The target is a DUF861 domain-containing protein from Pigmentiphaga aceris: MPVTVLSQTSTVALPEDGPLLASLTDPASRTGTLHIPLEGAGDNRTGVWECTPGRFARQLKNAELMHIVAGSCTFTPEGGEPHAISAGDTLFFPAHTRGMWEIHQTLRKVFVVFADIPEQ

The starting binder is a 72-residue minibinder: SELEQEFKTLDKRAEKIVRALLKAYKIKTFDKLKDFFEDDLSHQAFNKDNKIKYKFLIKSAKYFYEKYKDEQ

Structure prediction before any mutation:
């Protein structure tokens, strides 16, 4: 099986998704996503994602591991304390995590979304 | 009208996303494709307007999934 290399993730061009529907700010945050198939990873999904400054609520249906390659944000889980996040940080979000994102500087992440994680 | 233009824009986004996902991943069911929308676009449950847009995106995505699924 081949090794898949995600090269230059901090700078690789990403297909644009457009304005984020949930954005609470004007102009709305805009996102871009590069979907990257991984051979041998089953239904787990990977890619690179970018989001411009703004504030929005988000619910993550699936568990997700994120490594931040650029930018900064604050994530406040519902009922919890805010987390300041910046380039170099790696985060794990359990399935059904809900909270508020505030993007301060255009945020770019490498992510893995884990398929079929049972609800707790 | 502004509303008609907004839904045309959402329709174009759904088509683009569906085609991109079918090229990137082996997606065998619409429910599996819907999971991508729940991870990327579905998160707007906090107000009525976004719930309406989300429902439209999902219906539109199902249409484009059926249209393009056999091209893989």
């Amino acid at each position: 099986m081949p090794v898949t290399v995600l090269s230059q993730t901090s700078t690789v061009a990403l297909p644009e998704d457009g304005p984020l529907l949930a954005s609470l700010t004007d102009p709305a945050s805009r996102t871009g996503t590069l979907h990257i198939p991984l051979e041998g990873a089953g239904d787990n999904r990977t890619g690179v994602w970018e989001c411009t400054p703004g504030r929005f609520a988000r619910q993550l249906k699936n568990a997700e591991l994120m490594h931040i390659v650029a930018g900064s944000c604050t994530f406040t889980p519902e009922g919890g304390e805010p987390h300041a996040i910046s380039a170099g940080d790696t985060l794990f979000f359990p399935a059904h995590t809900r909270g508020m994102w505030e993007i301060h500087q255009t945020l770019r992440k490498v992510f893995v979304v884990f398929a079929d994680i049972p609800e707790q | 009208s502004e509303l008609e233009q907004e839904f045309k824009t959402l329709d174009k986004r759904a088509e683009k996303i569906v085609r991109a996902l079918l090229k990137a991943y082996k997606i065998k069911t619409f429910d599996k494709l819907k999971d991508f929308f729940e991870d990327d676009l579905s998160h707007q449950a906090f107000n009525k307007d976004n719930k309406i847009k989300y429902k439209f995106l999902i219906k539109s995505a199902k249409y484009f999934y059926e249209k393009y699924k056999d091209e893989q």

The site combines strands and loops of the target, with nonpolar Leu21, aromatic His35, and charged Asp43, Arg45 and Lys61. The binder meets it mainly through its first two helices and the loop after each. All structures and effects on binding here are computational predictions, not measurements. Each variant mutates the template, meaning the best binder so far.

## Variant 1

Does H43Q/A45G cost us anything in binding? No, it is predicted to gain binding, and becomes the template. The binder shifts, and Gln43 in helix 2 brushes target Trp49, Glu64 and Phe111, which histidine did not reach. Loop residue 45, previously without steady contact, now grazes target Ala22 and Phe56. A flexible amide and a smaller residue may allow a closer fit, though their effects cannot be separated.

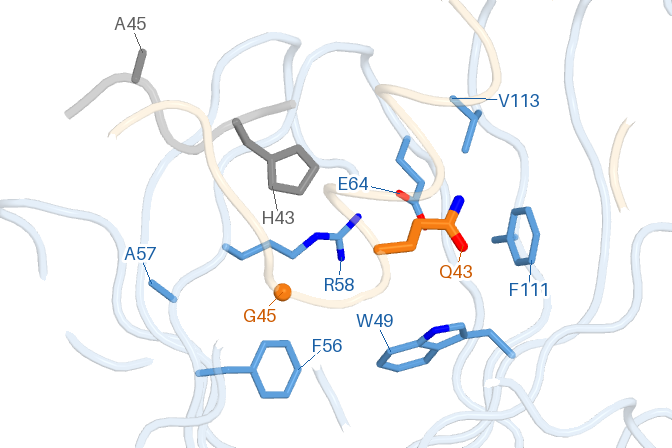
H43Q/A45G near target Trp49, Phe56 and Glu64, with the old binder laid onto the new pose (old side chains gray, new orange, target residues blue). These views use one predicted model apiece and draw its polar contacts as dashes; the text follows the consensus of the predictions, so the two can differ.

## Variant 2

What happens to binding if we go with S42Y/G45L? Predicted binding gets much weaker. Ser42 in helix 2 hydrogen-bonds to target Arg58 and the Gln59 backbone, whereas tyrosine finds no steady partner. Leu45 only grazes target Leu21, and the binder shifts. Either larger side chain could be crowding this region.

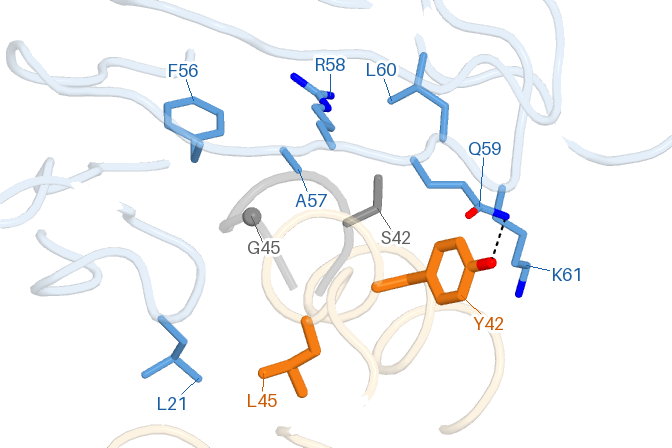
S42Y/G45L near target Leu21, Arg58 and Gln59.

## Variant 3

Will the target be bound less tightly after K32Y/F46Y? Yes, far less tightly in the model. In helix 2, Lys32's salt bridge to target Asp43 gives way to a hydrogen bond and packing. Loop residue 46 still rests on target Leu21, but backbone hydrogen bonds from binder Gln44 and Lys48 disappear. Both losses may contribute.

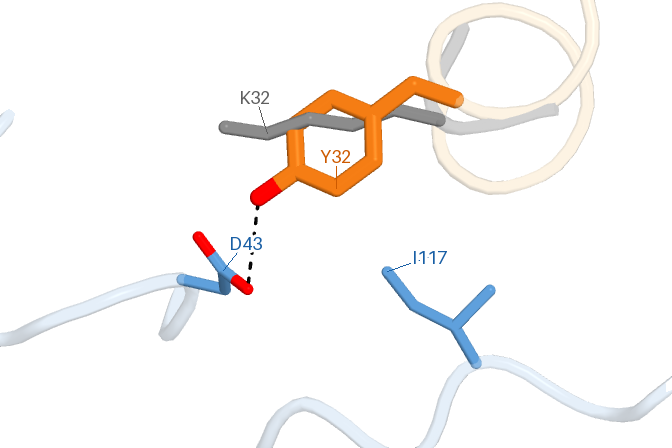
K32Y beside target Asp43 and Ile117.

## Variant 4

How would you characterise the impact of Y25R on the bound state? It is predicted to be strongly destabilised, with no reliable placement of the binder. Tyr25, in the loop after helix 1, lies against target His35, Pro37 and Arg45. Arginine probably cannot replace that ring's packing, and brings positive charge toward Arg45.

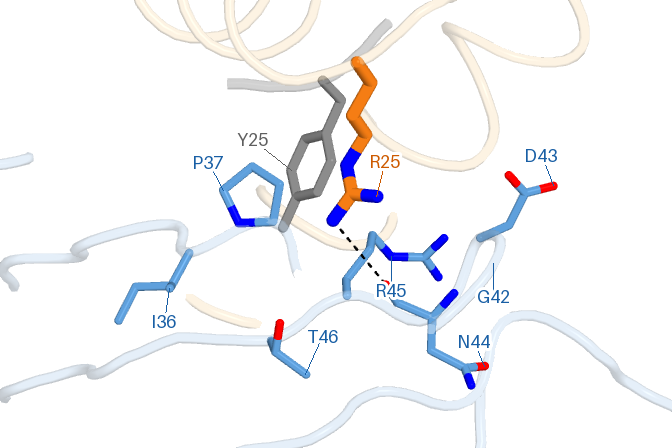
Y25R near target Pro37 and Arg45.

## Variant 5

If we introduced K32Y alone, should we expect the binder to improve? No, expect a decline. Tyrosine hydrogen-bonds to target Asp43 and packs against Ile117 and Gln120, but this apparently fails to repay the lost salt bridge. The drop is smaller than with K32Y/F46Y, suggesting that F46Y adds its own penalty there.

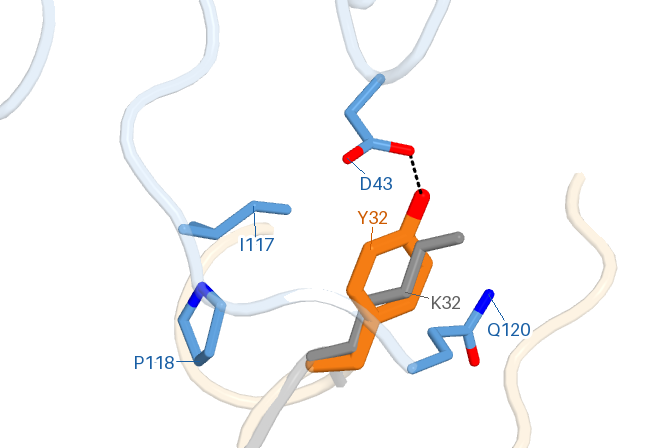
K32Y with target Asp43, Ile117 and Gln120.

## Variant 6

Does K32M/E38R cost us anything in binding? Yes, much predicted binding is lost, and the pose becomes uncertain. Methionine cannot keep Lys32's salt bridge to target Asp43. Glu38, also in helix 2, lies against target Lys61, which would likely repel arginine.

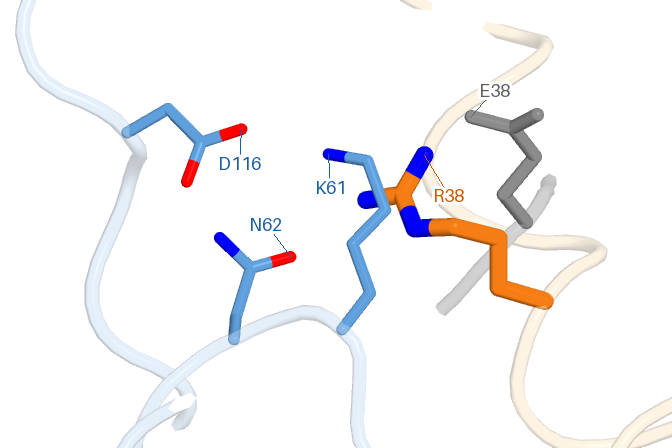
E38R near target Lys61, with the variant laid onto the earlier pose.

## Variant 7

What happens to binding if we go with D35R? Computed binding gets weaker. Asp35 in helix 2 forms salt bridges with target Arg45 and Lys61, despite sitting near negative Asp116. Arginine pairs with target Asp43 instead, apparently a poor trade.

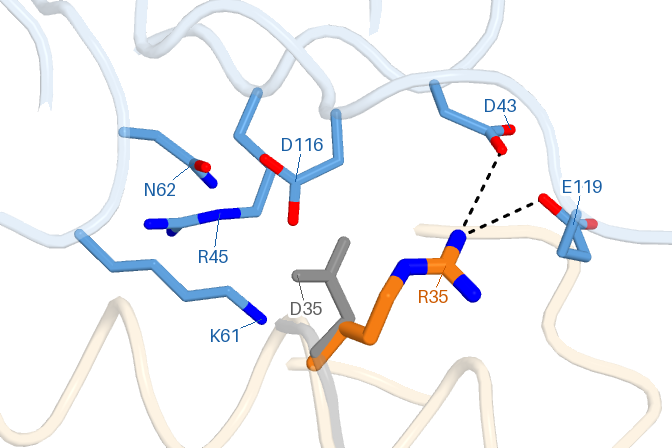
D35R among target Asp43, Arg45, Lys61 and Asp116.

## Variant 8

Will the target be bound less tightly after Y25E? Yes, much less tightly by prediction, and no dependable pose emerges. Glutamate might complement target Arg45, but cannot cover His35 and Pro37 as tyrosine does. Since both charges fare badly here, the missing ring is the likelier cause.

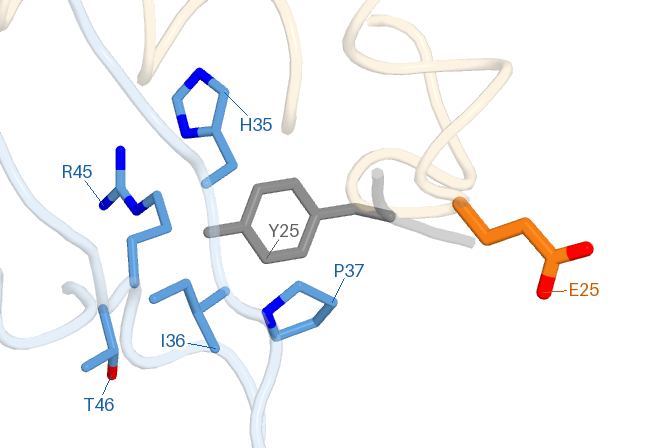
Y25E near target His35, Pro37 and Arg45, with the variant laid onto the earlier pose.

## Variant 9

How does L21E/F46L affect the bound state? The modelled complex is destabilised. Glu21 in helix 1 packs against target His35, which leucine only grazed, while Leu46 keeps phenylalanine's contact with target Leu21 and adds Ala22. However, the binder shifts, losing its Lys32 salt bridge and Arg13's packing on target Leu21, which may outweigh those gains.

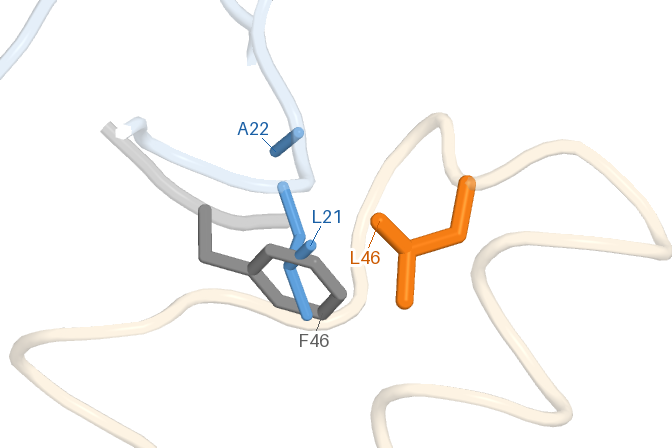
F46L beside target Leu21 and Ala22, with the old binder laid onto the new pose.

## Variant 10

If we introduced A24L/D35E, should we expect improvement? No, expect a steep decline, with the binder's position left in doubt. Ala24 in helix 1 sits against target His35, perhaps leaving no room for leucine. Glu35 keeps its charge, but its extra length could disturb the salt bridges to target Arg45 and Lys61.

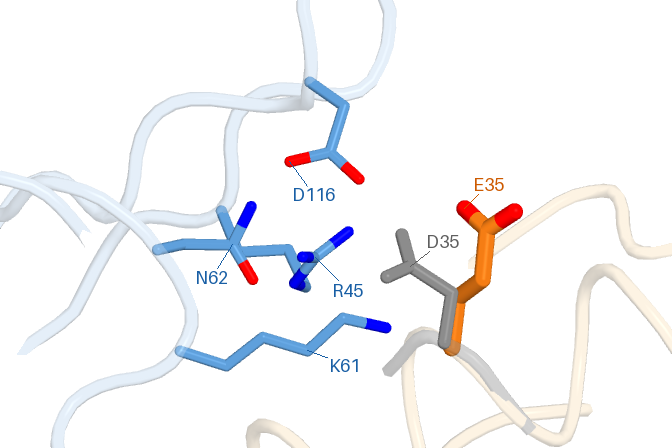
D35E near target Arg45 and Lys61.

## Variant 11

Does D40S cost us anything in binding? No, the model shows a gain, and this becomes the template. Residue 40 in helix 2 only skims target His35 before and after, so its own contacts do not explain the result. Binder Gln43, however, gains hydrogen bonds to target Glu64 and Lys109. Removing a nearby charge may help it settle.

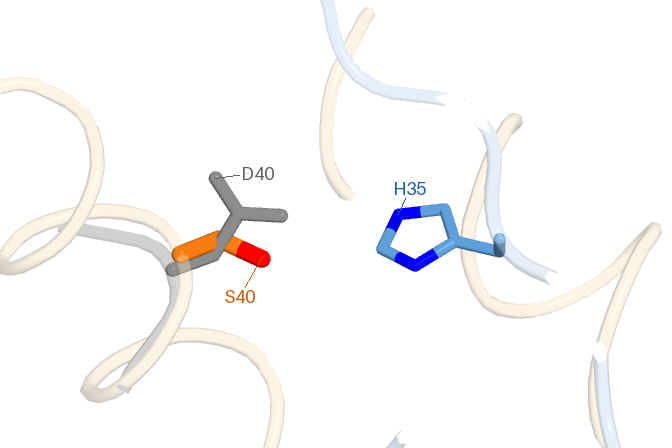
D40S beside target His35.

## Variant 12

What happens to binding with D49Y? It is predicted to weaken sharply, and the binder cannot be placed with confidence. Asp49, in the loop after helix 2, forms a salt bridge with target Arg98 that a bulky, neutral tyrosine cannot maintain.

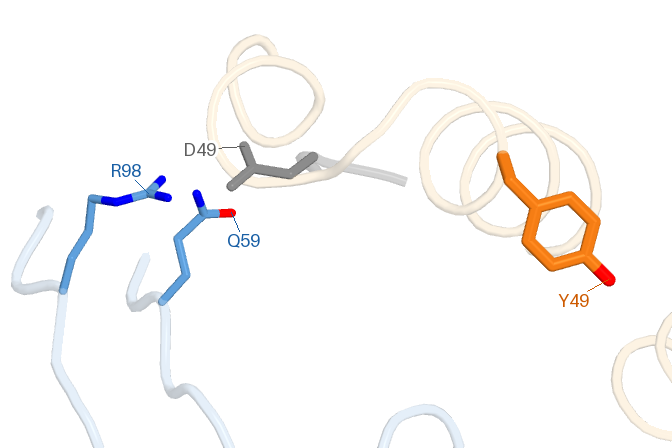
D49Y near target Gln59 and Arg98, with the variant laid onto the earlier pose.

## Variant 13

Will the target be bound less tightly after Q43L/G45A? Yes, far less tightly in the prediction. Gln43 hydrogen-bonds to target Glu64 and Lys109, and through its backbone to Trp49, while leucine makes no steady contact. Ala45 packs against target Ala57, which glycine only brushed, and the binder shifts. The lost polar bonds are a plausible cause, though the added methyl may also matter.

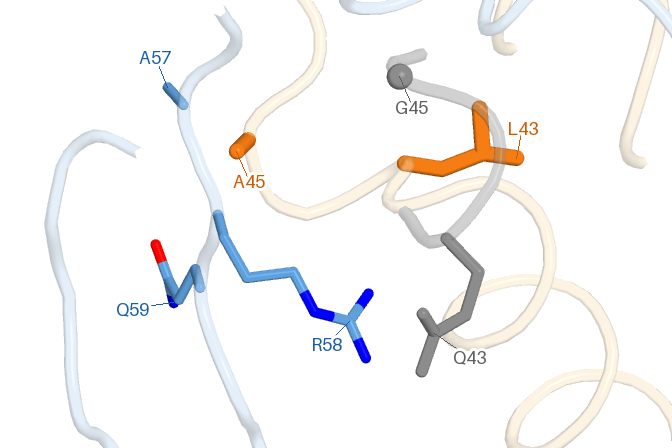
Q43L/G45A near target Ala57, Arg58 and Gln59, with the old binder laid onto the new pose.

## Variant 14

How would you characterise the impact of Y25A/F36I on the bound state? It is computed to be severely destabilised, without a trustworthy pose. Alanine gives up Tyr25's packing and its hydrogen bond to the target Thr46 backbone. Isoleucine removes the helix 2 ring that lies on target Asp43 and Arg45. Together they probably leave Arg45 poorly covered.

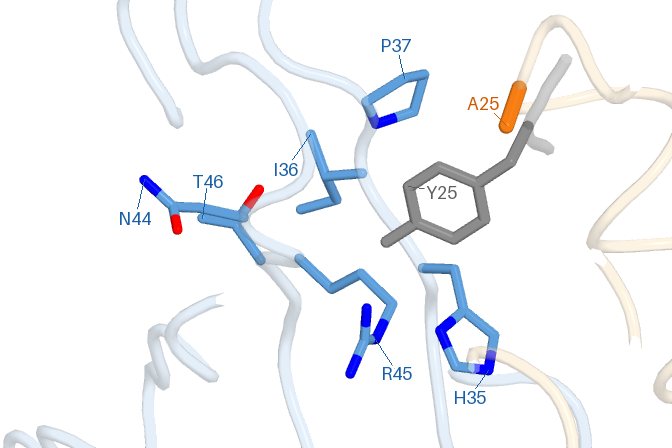
Y25A near target His35, Pro37, Arg45 and Thr46.

## Variant 15

If we introduced A24E/D35E, should we expect improvement? No, expect a large decline and an unresolved pose. Glutamate replaces the small Ala24 against target His35, and residue 35 again grows longer beside target Arg45 and Lys61. As with A24L/D35E, either crowding at 24 or the shared D35E could be responsible.

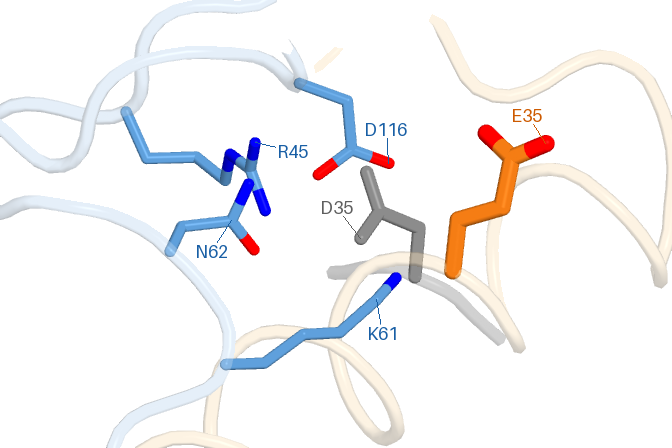
D35E near target Arg45 and Lys61, with the variant laid onto the earlier pose.

## Variant 16

Does F36Y/K48F cost us anything in binding? No, predicted binding improves, and both mutations are kept. Tyr36 preserves phenylalanine's packing on target Arg45 and adds a hydrogen bond to the Asp43 backbone. Loop residue Phe48 retains lysine's backbone bond to target Gln59 and now packs against it too. Binder Gly45 also gains a backbone bond to target Ala22. Each mutation seems to add contact while keeping the key existing one, though neither is tested alone.

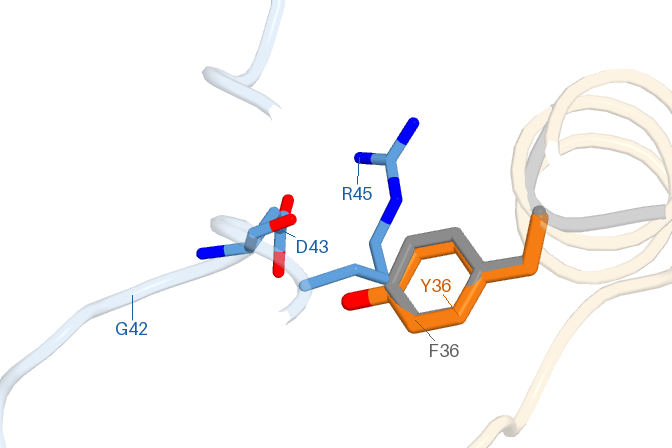
F36Y beside target Gly42, Asp43 and Arg45.

## The resulting binder

The best design carries F36Y/D40S/H43Q/A45G/K48F. It is predicted to bind far better than the start, with a confidently modelled interface.

Its sequence is: SELEQEFKTLDKRAEKIVRALLKAYKIKTFDKLKDYFEDSLSQQGFNFDNKIKYKFLIKSAKYFYEKYKDEQ

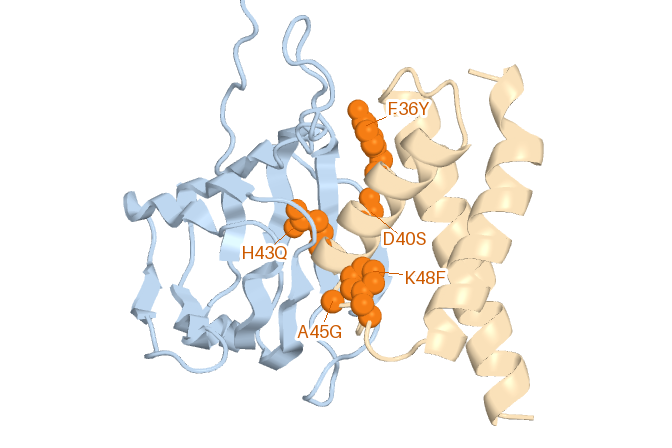
The final complex, with the target pale blue, the binder pale orange and the changed side chains as orange spheres.

## What this target wants

The predictions favor aromatic rings at binder positions 25 and 36, covering target His35, Pro37 and Arg45, with tyrosine hydroxyls able to reach the target backbone. They also favor matched charges: binder Lys32 for target Asp43, Asp35 and Glu38 for Lys61, and Asp49 for Arg98.

At the end of helix 2, the models prefer polar side chains: Ser42 for target Arg58 and Gln59, Gln43 for Glu64 and Lys109, and serine over aspartate at 40. Gly45, Phe46 and Phe48 suit the following loop, and Ala24 suits target His35, although evidence for these comes from paired mutations.

The predictions argue against removing the ring at 25, neutralising or reversing the paired charges, and, less certainly, adding bulk at 24, 42 or 45.